Interviewer: The nanobody covers a surface of helices, a strand and adjoining loops on RelE, an addiction module toxin from Actinomycetota.

The target is: MSRLEAKFTASFGSDLKRMAKRKNRNLVELEKVLELVLENSQKSLNELRQRHRMHTLSGKWAGRKECHVANMGDWLLIWSTDERFAYFERTGTHDELFR

The starting nanobody is: QVQLQESGGGLVQPGGSLRLSCAASGFISDYYALSWVRQAPGEGREWVSDIRWSDGKRFYADSVKGRFTIARDNVKNTLYLLMDSLKSDDTAVYYCAREYSFKYFHSVNLVDHWGQGTQVTVSS

In silico complex, binder last:
């Protein structure tokens, strides 16, 4: 497995602005999770599964991954990957992403 | 509370140079970058350049690399954009802005405060 390059959707940018405005939502925590996805090593993927509860979504999000950005709080990240890229699609609360 | 005020816009010939200034007051921390964003007639806002407050690292859009230089004066709390080799498609209103700093990209979506704007017109 090789390191991935990042791509971001317009929706992710809007989501990011919304999360950054919240006083206790430090973008550094999100950056750490993005780095784990981009590293794309056995170790980084195991950390995503174990510490960030990474799993595969179903339904309209079939094939995408989801994880929790931090141990506490309602903050999710949704993405997909191919052999070269990670496509970061959404970030936010359960209600914001699945309502 | 942050306040941003631009100056230095004007009319310039193609190939010419211009220096924009932005007087900044209020709170700016390691959480932010100060940026220049432009808007050409009939177009959306385009991020041009920013300077990350935590370490002073400078970033440029590909469209302006090698031609524009961002700088700051910490004594005067002033942000500058030095524009060289100006082209007609640089014609726009230029905004000074405060932007949440993010490692992976620069975006107008991360701006939380805007200046008034200053017009730059590149015309023969």
């Amino acid at each position: 497995m090789s390191r991935l390059e990042a791509k971001f959707t317009a929706s992710f940018g809007s989501d990011l602005k919304r999360m950054a405005k919240r006083k206790n939502r430090n973008l550094v925590e999100l950056e750490k999770v993005l780095e784990l996805v981009l590293e794309n090593s056995q170790k980084s993927l195991n950390e995503l599964r174990q510490r960030h509860r990474m799993h595969t979504l179903s339904g309209k999000w079939a094939g995408r991954k989801e994880c929790h950005v931090a141990n506490m709080g309602d903050w999710l990240l949704i993405w997909s990957t191919d052999e070269r890229f990670a496509y970061f699609e959404r970030t936010g609360t359960h209600d914001e992403l699945f309502r | 509370q942050v306040q941003l005020q631009e100056s230095g816009g004007g009319l310039v010939q193609p190939g010419g140079s211009l220096r924009l200034s932005c007087a900044a007051s209020g709170f700016i921390s390691d959480y932010y970058a100060l940026s220049w964003v432009r808007q050409a007639p009939g177009e959306g806002r385009e991020w041009v350049s920013d300077i990350r407050w935590s370490d002073g690292k400078r970033f440029y859009a590909d469209s302006v690399k090698g031609r524009f230089t961002i700088a700051r004066d910490n004594v005067k709390n002033t942000l500058y954009l030095l524009m060289d080799s100006l082209k007609s498609d640089d014609t726009a209103v230029y905004y000074c802005a405060r932007e949440y700093s993010f490692k992976y990209f620069h975006s107008v979506n991360l701006v939380d405060h805007w200046g008034q704007g200053t017009q730059v017109t590149v015309s023969s």

What holds them together?

Designer: All structures and binding effects here are computed predictions, not experimental findings. Numbering is sequential, with no antibody scheme. The binder's CDR3 loop makes most contacts: its Phe102, Tyr104 and Phe105 cover a hydrophobic patch including target Phe8, Leu16 and Leu34, while its Lys103 forms a salt bridge with target Glu35.

Interviewer: Is the nanobody with Y100D and N109L a stronger binder?

Designer: No, it's predicted to be far weaker. Binder Tyr100 rests against target Ala20 and Lys21, while binder Asn109 only grazes the surface. The variant has no reliable placement. Trading a ring for a short acid may cost packing, but the mutations aren't separated.

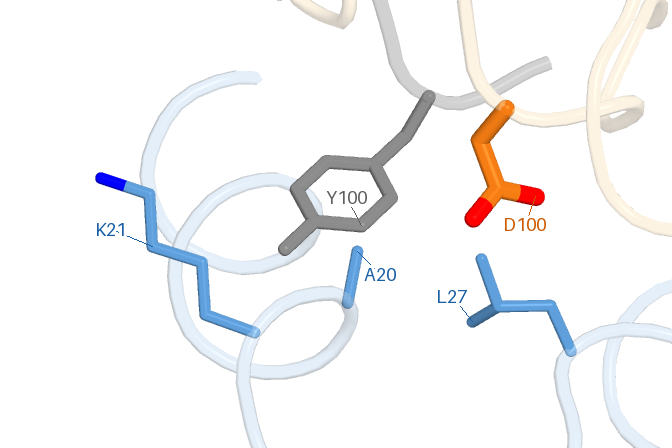
Y100D near target Ala20, Lys21 and Leu27, with the old side chain gray, the new one orange and target residues blue. Dashes in these pictures mark polar contacts in a single prediction; only those that persist from model to model count as bonds in the text.

Interviewer: Any binding penalty from Y31R with W53V?

Designer: None; it's a predicted bonus, and this becomes the working design. In CDR1, Tyr31 lies against target Asn26, whereas arginine hydrogen-bonds to the target's Ala20 backbone and touches its Leu27. Position 53, in CDR2, has no steady contact either way, so arginine seems the likelier contributor, though it isn't isolated.

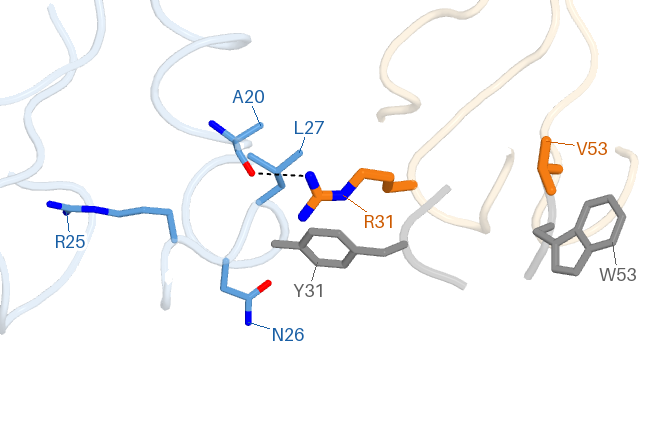
Y31R and W53V, shown with target Ala20, Arg25, Asn26 and Leu27.

Interviewer: What's R31Y with S107R likely to do to binding?

Designer: The pair is predicted to diminish it greatly, with no dependable pose. The reversal removes arginine's bond to target Ala20, and binder Ser107, beside target Phe8, becomes long and charged. Since the starting design accommodates Tyr31, I suspect crowding at 107.

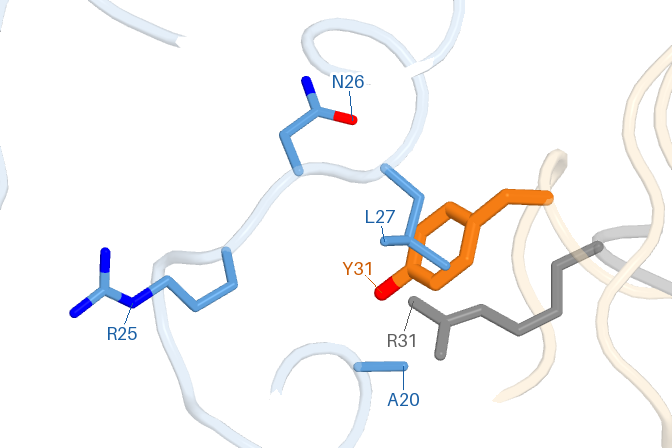
R31Y beside target Ala20, Asn26 and Leu27.

Interviewer: Does combining R31E, Y100F and F105L give a stronger binder?

Designer: Yes, stronger in the model, and all three carry forward. Binder Glu31 loses arginine's hydrogen bond and merely brushes target Leu27. Binder Phe100 keeps tyrosine's contacts with target Leu16, Lys17, Ala20 and Leu27. Binder Leu105 keeps target Ala6, Phe8 and Leu38 but drops Leu34, while binder Phe102 gains target Leu30. A better hydrophobic fit may outweigh the lost bond.

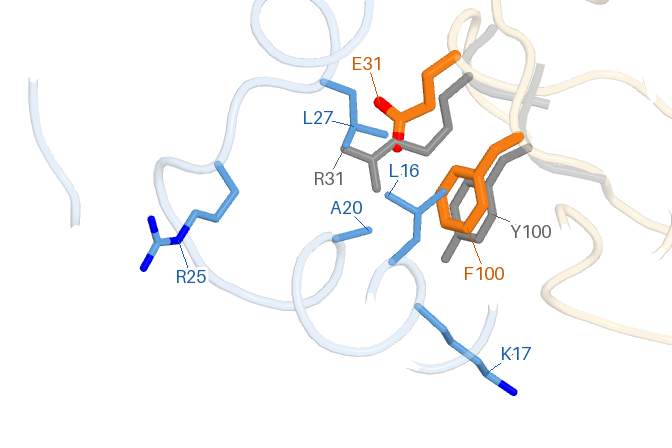
Y100F and R31E among target Leu16, Lys17, Ala20 and Leu27.

Interviewer: Any penalty from K103A with N109L?

Designer: Yes, a large predicted penalty, and the pose becomes uncertain. Alanine cannot make lysine's salt bridge to target Glu35. In the working design, Asn109 hydrogen-bonds to the target's Phe8 backbone and nestles against its Phe8, Thr9 and Ala10; leucine's side chain cannot supply that bond. Either loss could matter.

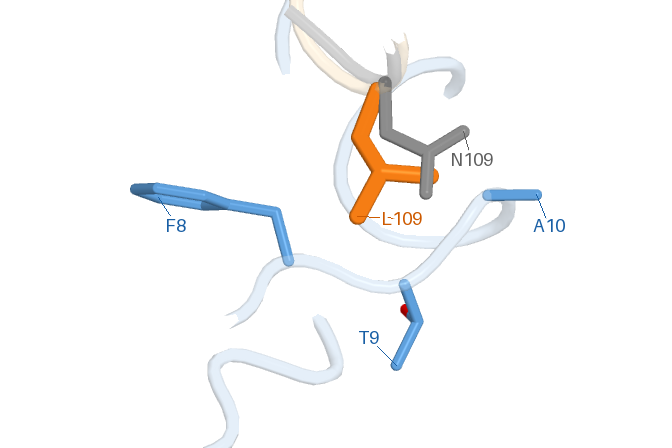
N109L laid onto the earlier pose, beside target Phe8, Thr9 and Ala10.

Interviewer: What are L105Y, N109P and D112N likely to do?

Designer: They're expected to weaken binding sharply, leaving no trustworthy placement. Tyrosine brings bulk and a hydroxyl to leucine's nonpolar site, and proline removes the binder's Asn109 amide while constraining the loop. Binder Asp112, which contacts target Lys17, loses its complementary charge. The blame can't be divided.

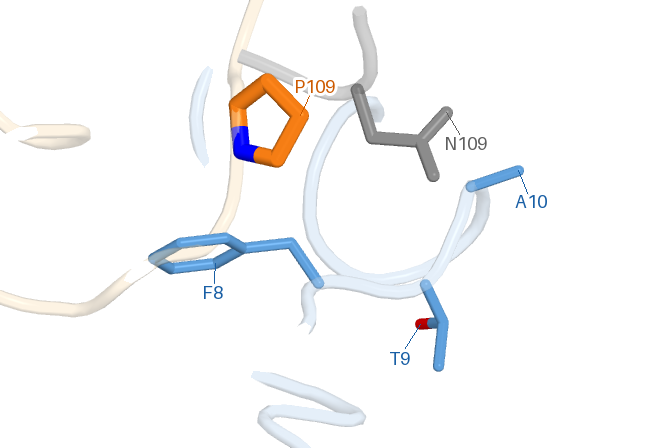
N109P laid onto the earlier pose, near target Phe8, Thr9 and Ala10.

Interviewer: Is the design with K57S and F102L stronger?

Designer: No, it's predicted to bind about as well, so the working design stays. Binder position 57 has no steady contact. Binder Phe102 meets target Leu16, Leu30, Glu31 and Leu34, whereas leucine meets target Phe8 and Glu31. Some neighbouring packing also goes, but new hydrogen bonds from binder Tyr104 to target Arg3 and Glu35 may compensate.

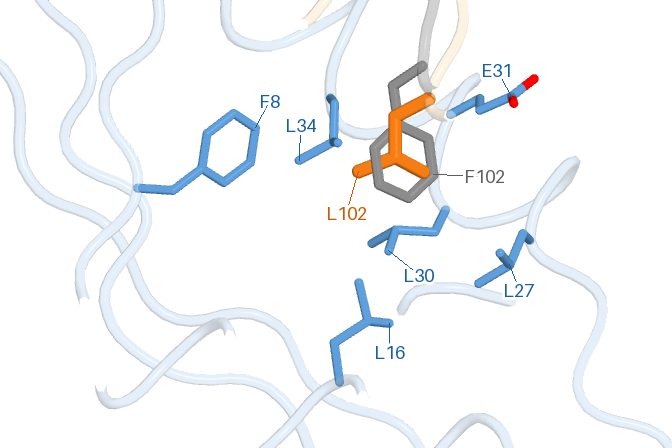
F102L among target Phe8, Leu16, Leu30, Glu31 and Leu34.

Interviewer: Any cost to binding from L105F with L110Y?

Designer: Yes, a heavy computed cost, with no settled pose. Binder Leu105 and Leu110 both touch target Phe8, and the latter also touches target Phe12. Two rings may overcrowd that spot. Earlier designs accommodate Phe105, which points toward Tyr110 or the combination.

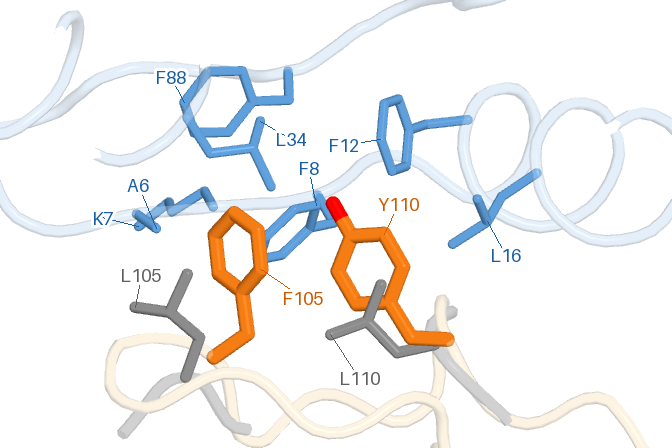
L105F and L110Y laid onto the earlier pose, around target Ala6, Phe8, Phe12 and Leu34.

Interviewer: What's the likely effect of E31L, S101R and N109Y?

Designer: Binding is predicted to be much weaker. Binder Tyr109 touches target Gly13 in place of asparagine's bond to target Phe8. The binder's Leu31 and Arg101 make little or no contact. The pose shifts, and although binder Tyr104 gains contacts, Phe100 and Leu105 lose some. Asn109 may help hold the loop in register.

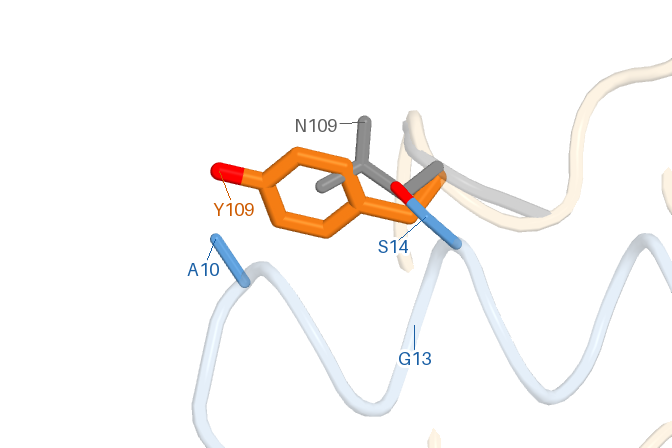
N109Y near target Ala10, Gly13 and Ser14, with the old binder laid onto the new pose.

Interviewer: Do F100M, S101E and L105M make a stronger binder?

Designer: No, a far weaker one by prediction. Binder Met100 keeps only target Ala20 and Leu27, and binder Met105 trades target Ala6 and Leu38 for Phe12 and Leu16. Binder Glu101 skims target Glu31, where like charges may repel. The pose moves, and again the bond from binder Asn109 disappears.

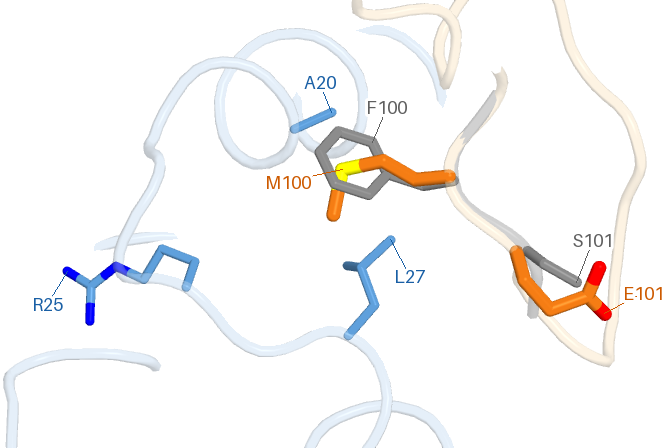
F100M and S101E near target Ala20, Arg25 and Leu27, with the old binder laid onto the new pose.

Interviewer: Any penalty from F102Y with N109S?

Designer: Yes, a severe one in the model, which cannot place the variant reliably. Tyrosine adds a hydroxyl where binder Phe102 sits among target leucines, and serine may be too short to reproduce asparagine's bond to target Phe8. Both are plausible causes.

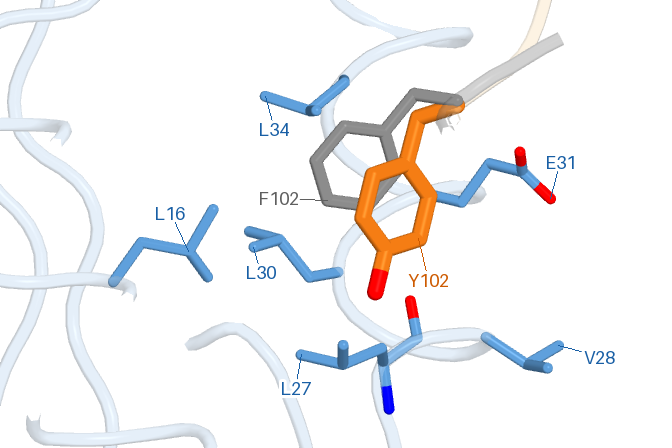
F102Y laid onto the earlier pose, among target Leu16, Leu30, Glu31 and Leu34.

Interviewer: What's F102V with S107F likely to do?

Designer: The pair is expected to reduce binding greatly, without a clear pose. Valine has less reach than phenylalanine toward the target's leucines, while a ring replacing binder Ser107 may collide with target Phe8. Leucine's earlier tolerance at 102 cautions against blaming shrinkage alone.

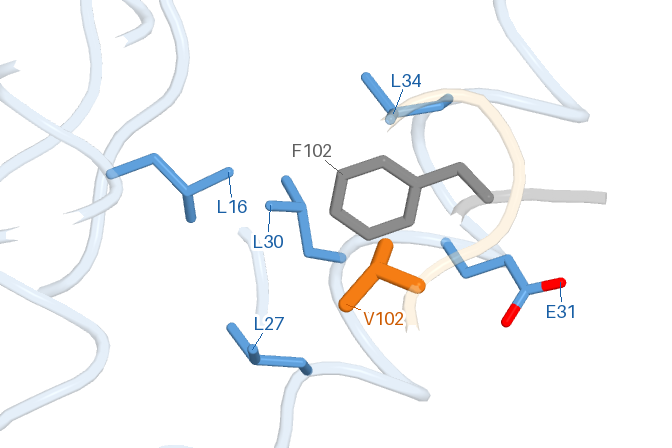
F102V among target Leu16, Leu27, Leu30 and Leu34.

Interviewer: Is the K103Y and D112K variant a stronger binder?

Designer: No, it's expected to be far weaker, and its placement is unresolved. Tyrosine removes the salt bridge to target Glu35, and lysine puts a positive charge where aspartate meets target Lys17. Both plausibly spoil the charge matching.

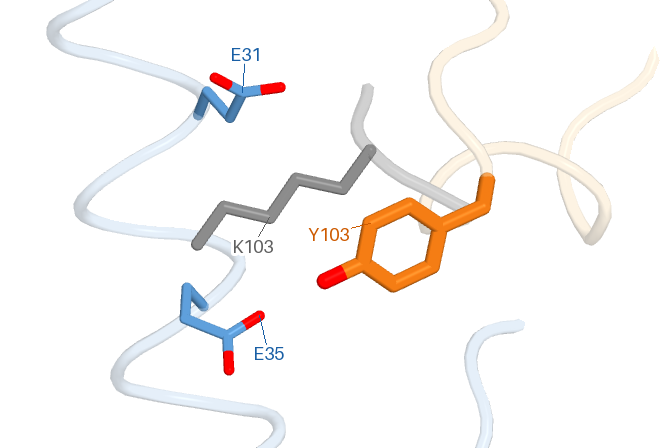
K103Y laid onto the earlier pose, beside target Glu31 and Glu35.

Interviewer: Any binding penalty from F100Y with L110M?

Designer: Yes, a large one is predicted. Tyrosine keeps phenylalanine's partners, methionine keeps target Phe8 and Phe12 while adding Leu16, and binder Leu105 loses target Ala6. Such small contact changes don't explain the drop.

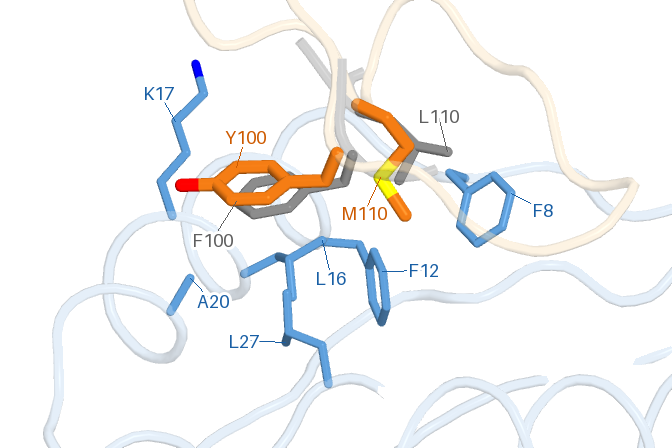
F100Y and L110M with target Phe8, Phe12, Leu16, Lys17 and Ala20.

Interviewer: What's E31R with Y104N likely to do?

Designer: It's predicted to enhance binding, and both mutations join the working design. Where glutamate only brushes target Leu27, arginine leans on it and restores the bond to the target's Ala20 backbone. Binder position 104 has no steady contact immediately before or after, so its share is unclear.

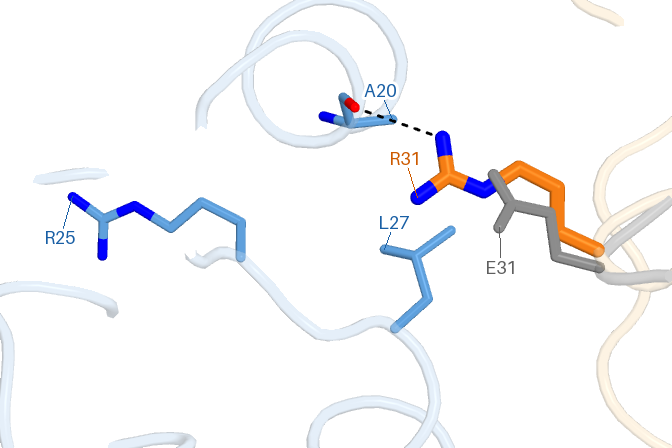
E31R beside target Ala20, Arg25 and Leu27.

Interviewer: Is binding stronger with R31K, F100Y and S101F?

Designer: No, it's modelled as far weaker. Lysine keeps arginine's charge but loses its bond to target Ala20, suggesting that charge alone is no substitute. Binder Tyr100 keeps the same neighbours, and Phe101, like serine, hardly reaches target Glu31. Either could still contribute.

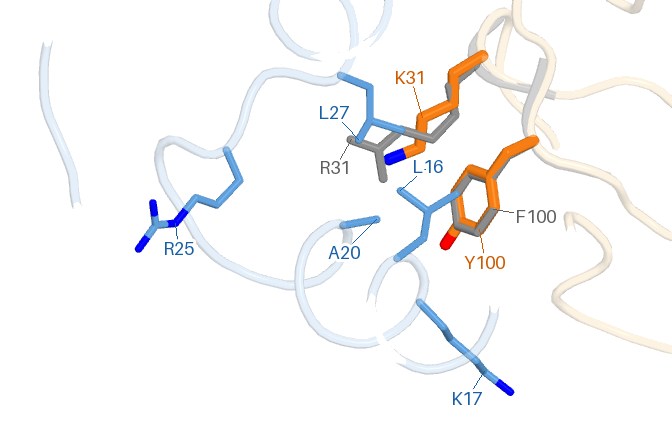
F100Y and R31K near target Leu16, Lys17, Ala20 and Leu27.

Interviewer: Any penalty from R31I, F100Y and S107T?

Designer: Yes, a steep predicted penalty, with no convincing pose. Isoleucine cannot make arginine's hydrogen bond, threonine adds a branch beside target Phe8, and tyrosine returns a hydroxyl to a largely nonpolar site. Every design restoring Tyr100 fares badly, though always with other mutations.

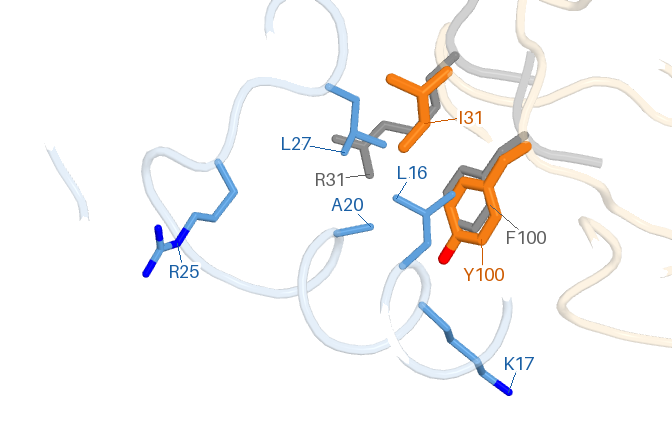
F100Y and R31I near target Leu16, Lys17, Ala20 and Leu27.

Interviewer: Which design comes out best?

Designer: The one carrying Y31R, W53V, Y100F, Y104N and F105L relative to the start. Its predicted binding is far better, and its interface is confidently modelled.

Its sequence is: QVQLQESGGGLVQPGGSLRLSCAASGFISDRYALSWVRQAPGEGREWVSDIRVSDGKRFYADSVKGRFTIARDNVKNTLYLLMDSLKSDDTAVYYCAREFSFKNLHSVNLVDHWGQGTQVTVSS

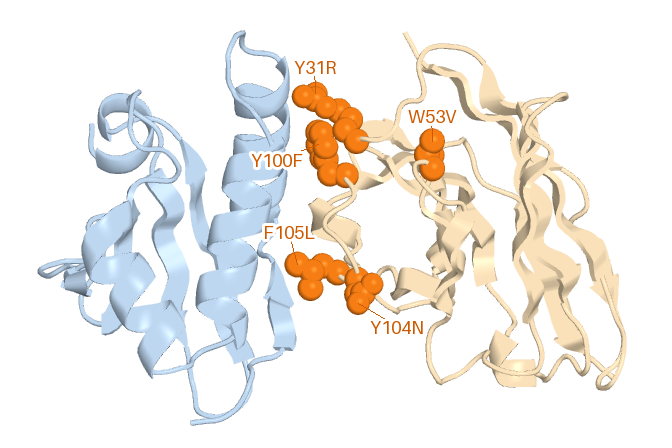
The final complex, with the target pale blue, the binder pale orange and side chains differing from the start as orange spheres.

Interviewer: So what does this target want from a binder?

Designer: The predictions favor a closely fitted hydrophobic CDR3: Phe100 and Phe102 against the target's helices, with Leu105 and Leu110 around target Phe8. Leucine at 102 appears tolerable. They also favor a small Ser107, binder Arg31 and Asn109 for hydrogen bonds to the target's backbone, and binder Lys103 and Asp112 opposite target Glu35 and Lys17.

They disfavor designs that add hydroxyls at binder positions 100 or 102, enlarge 107 or 110, replace Asn109 or break the charge pairs. Because the mutations come in groups, each single-position preference remains an inference.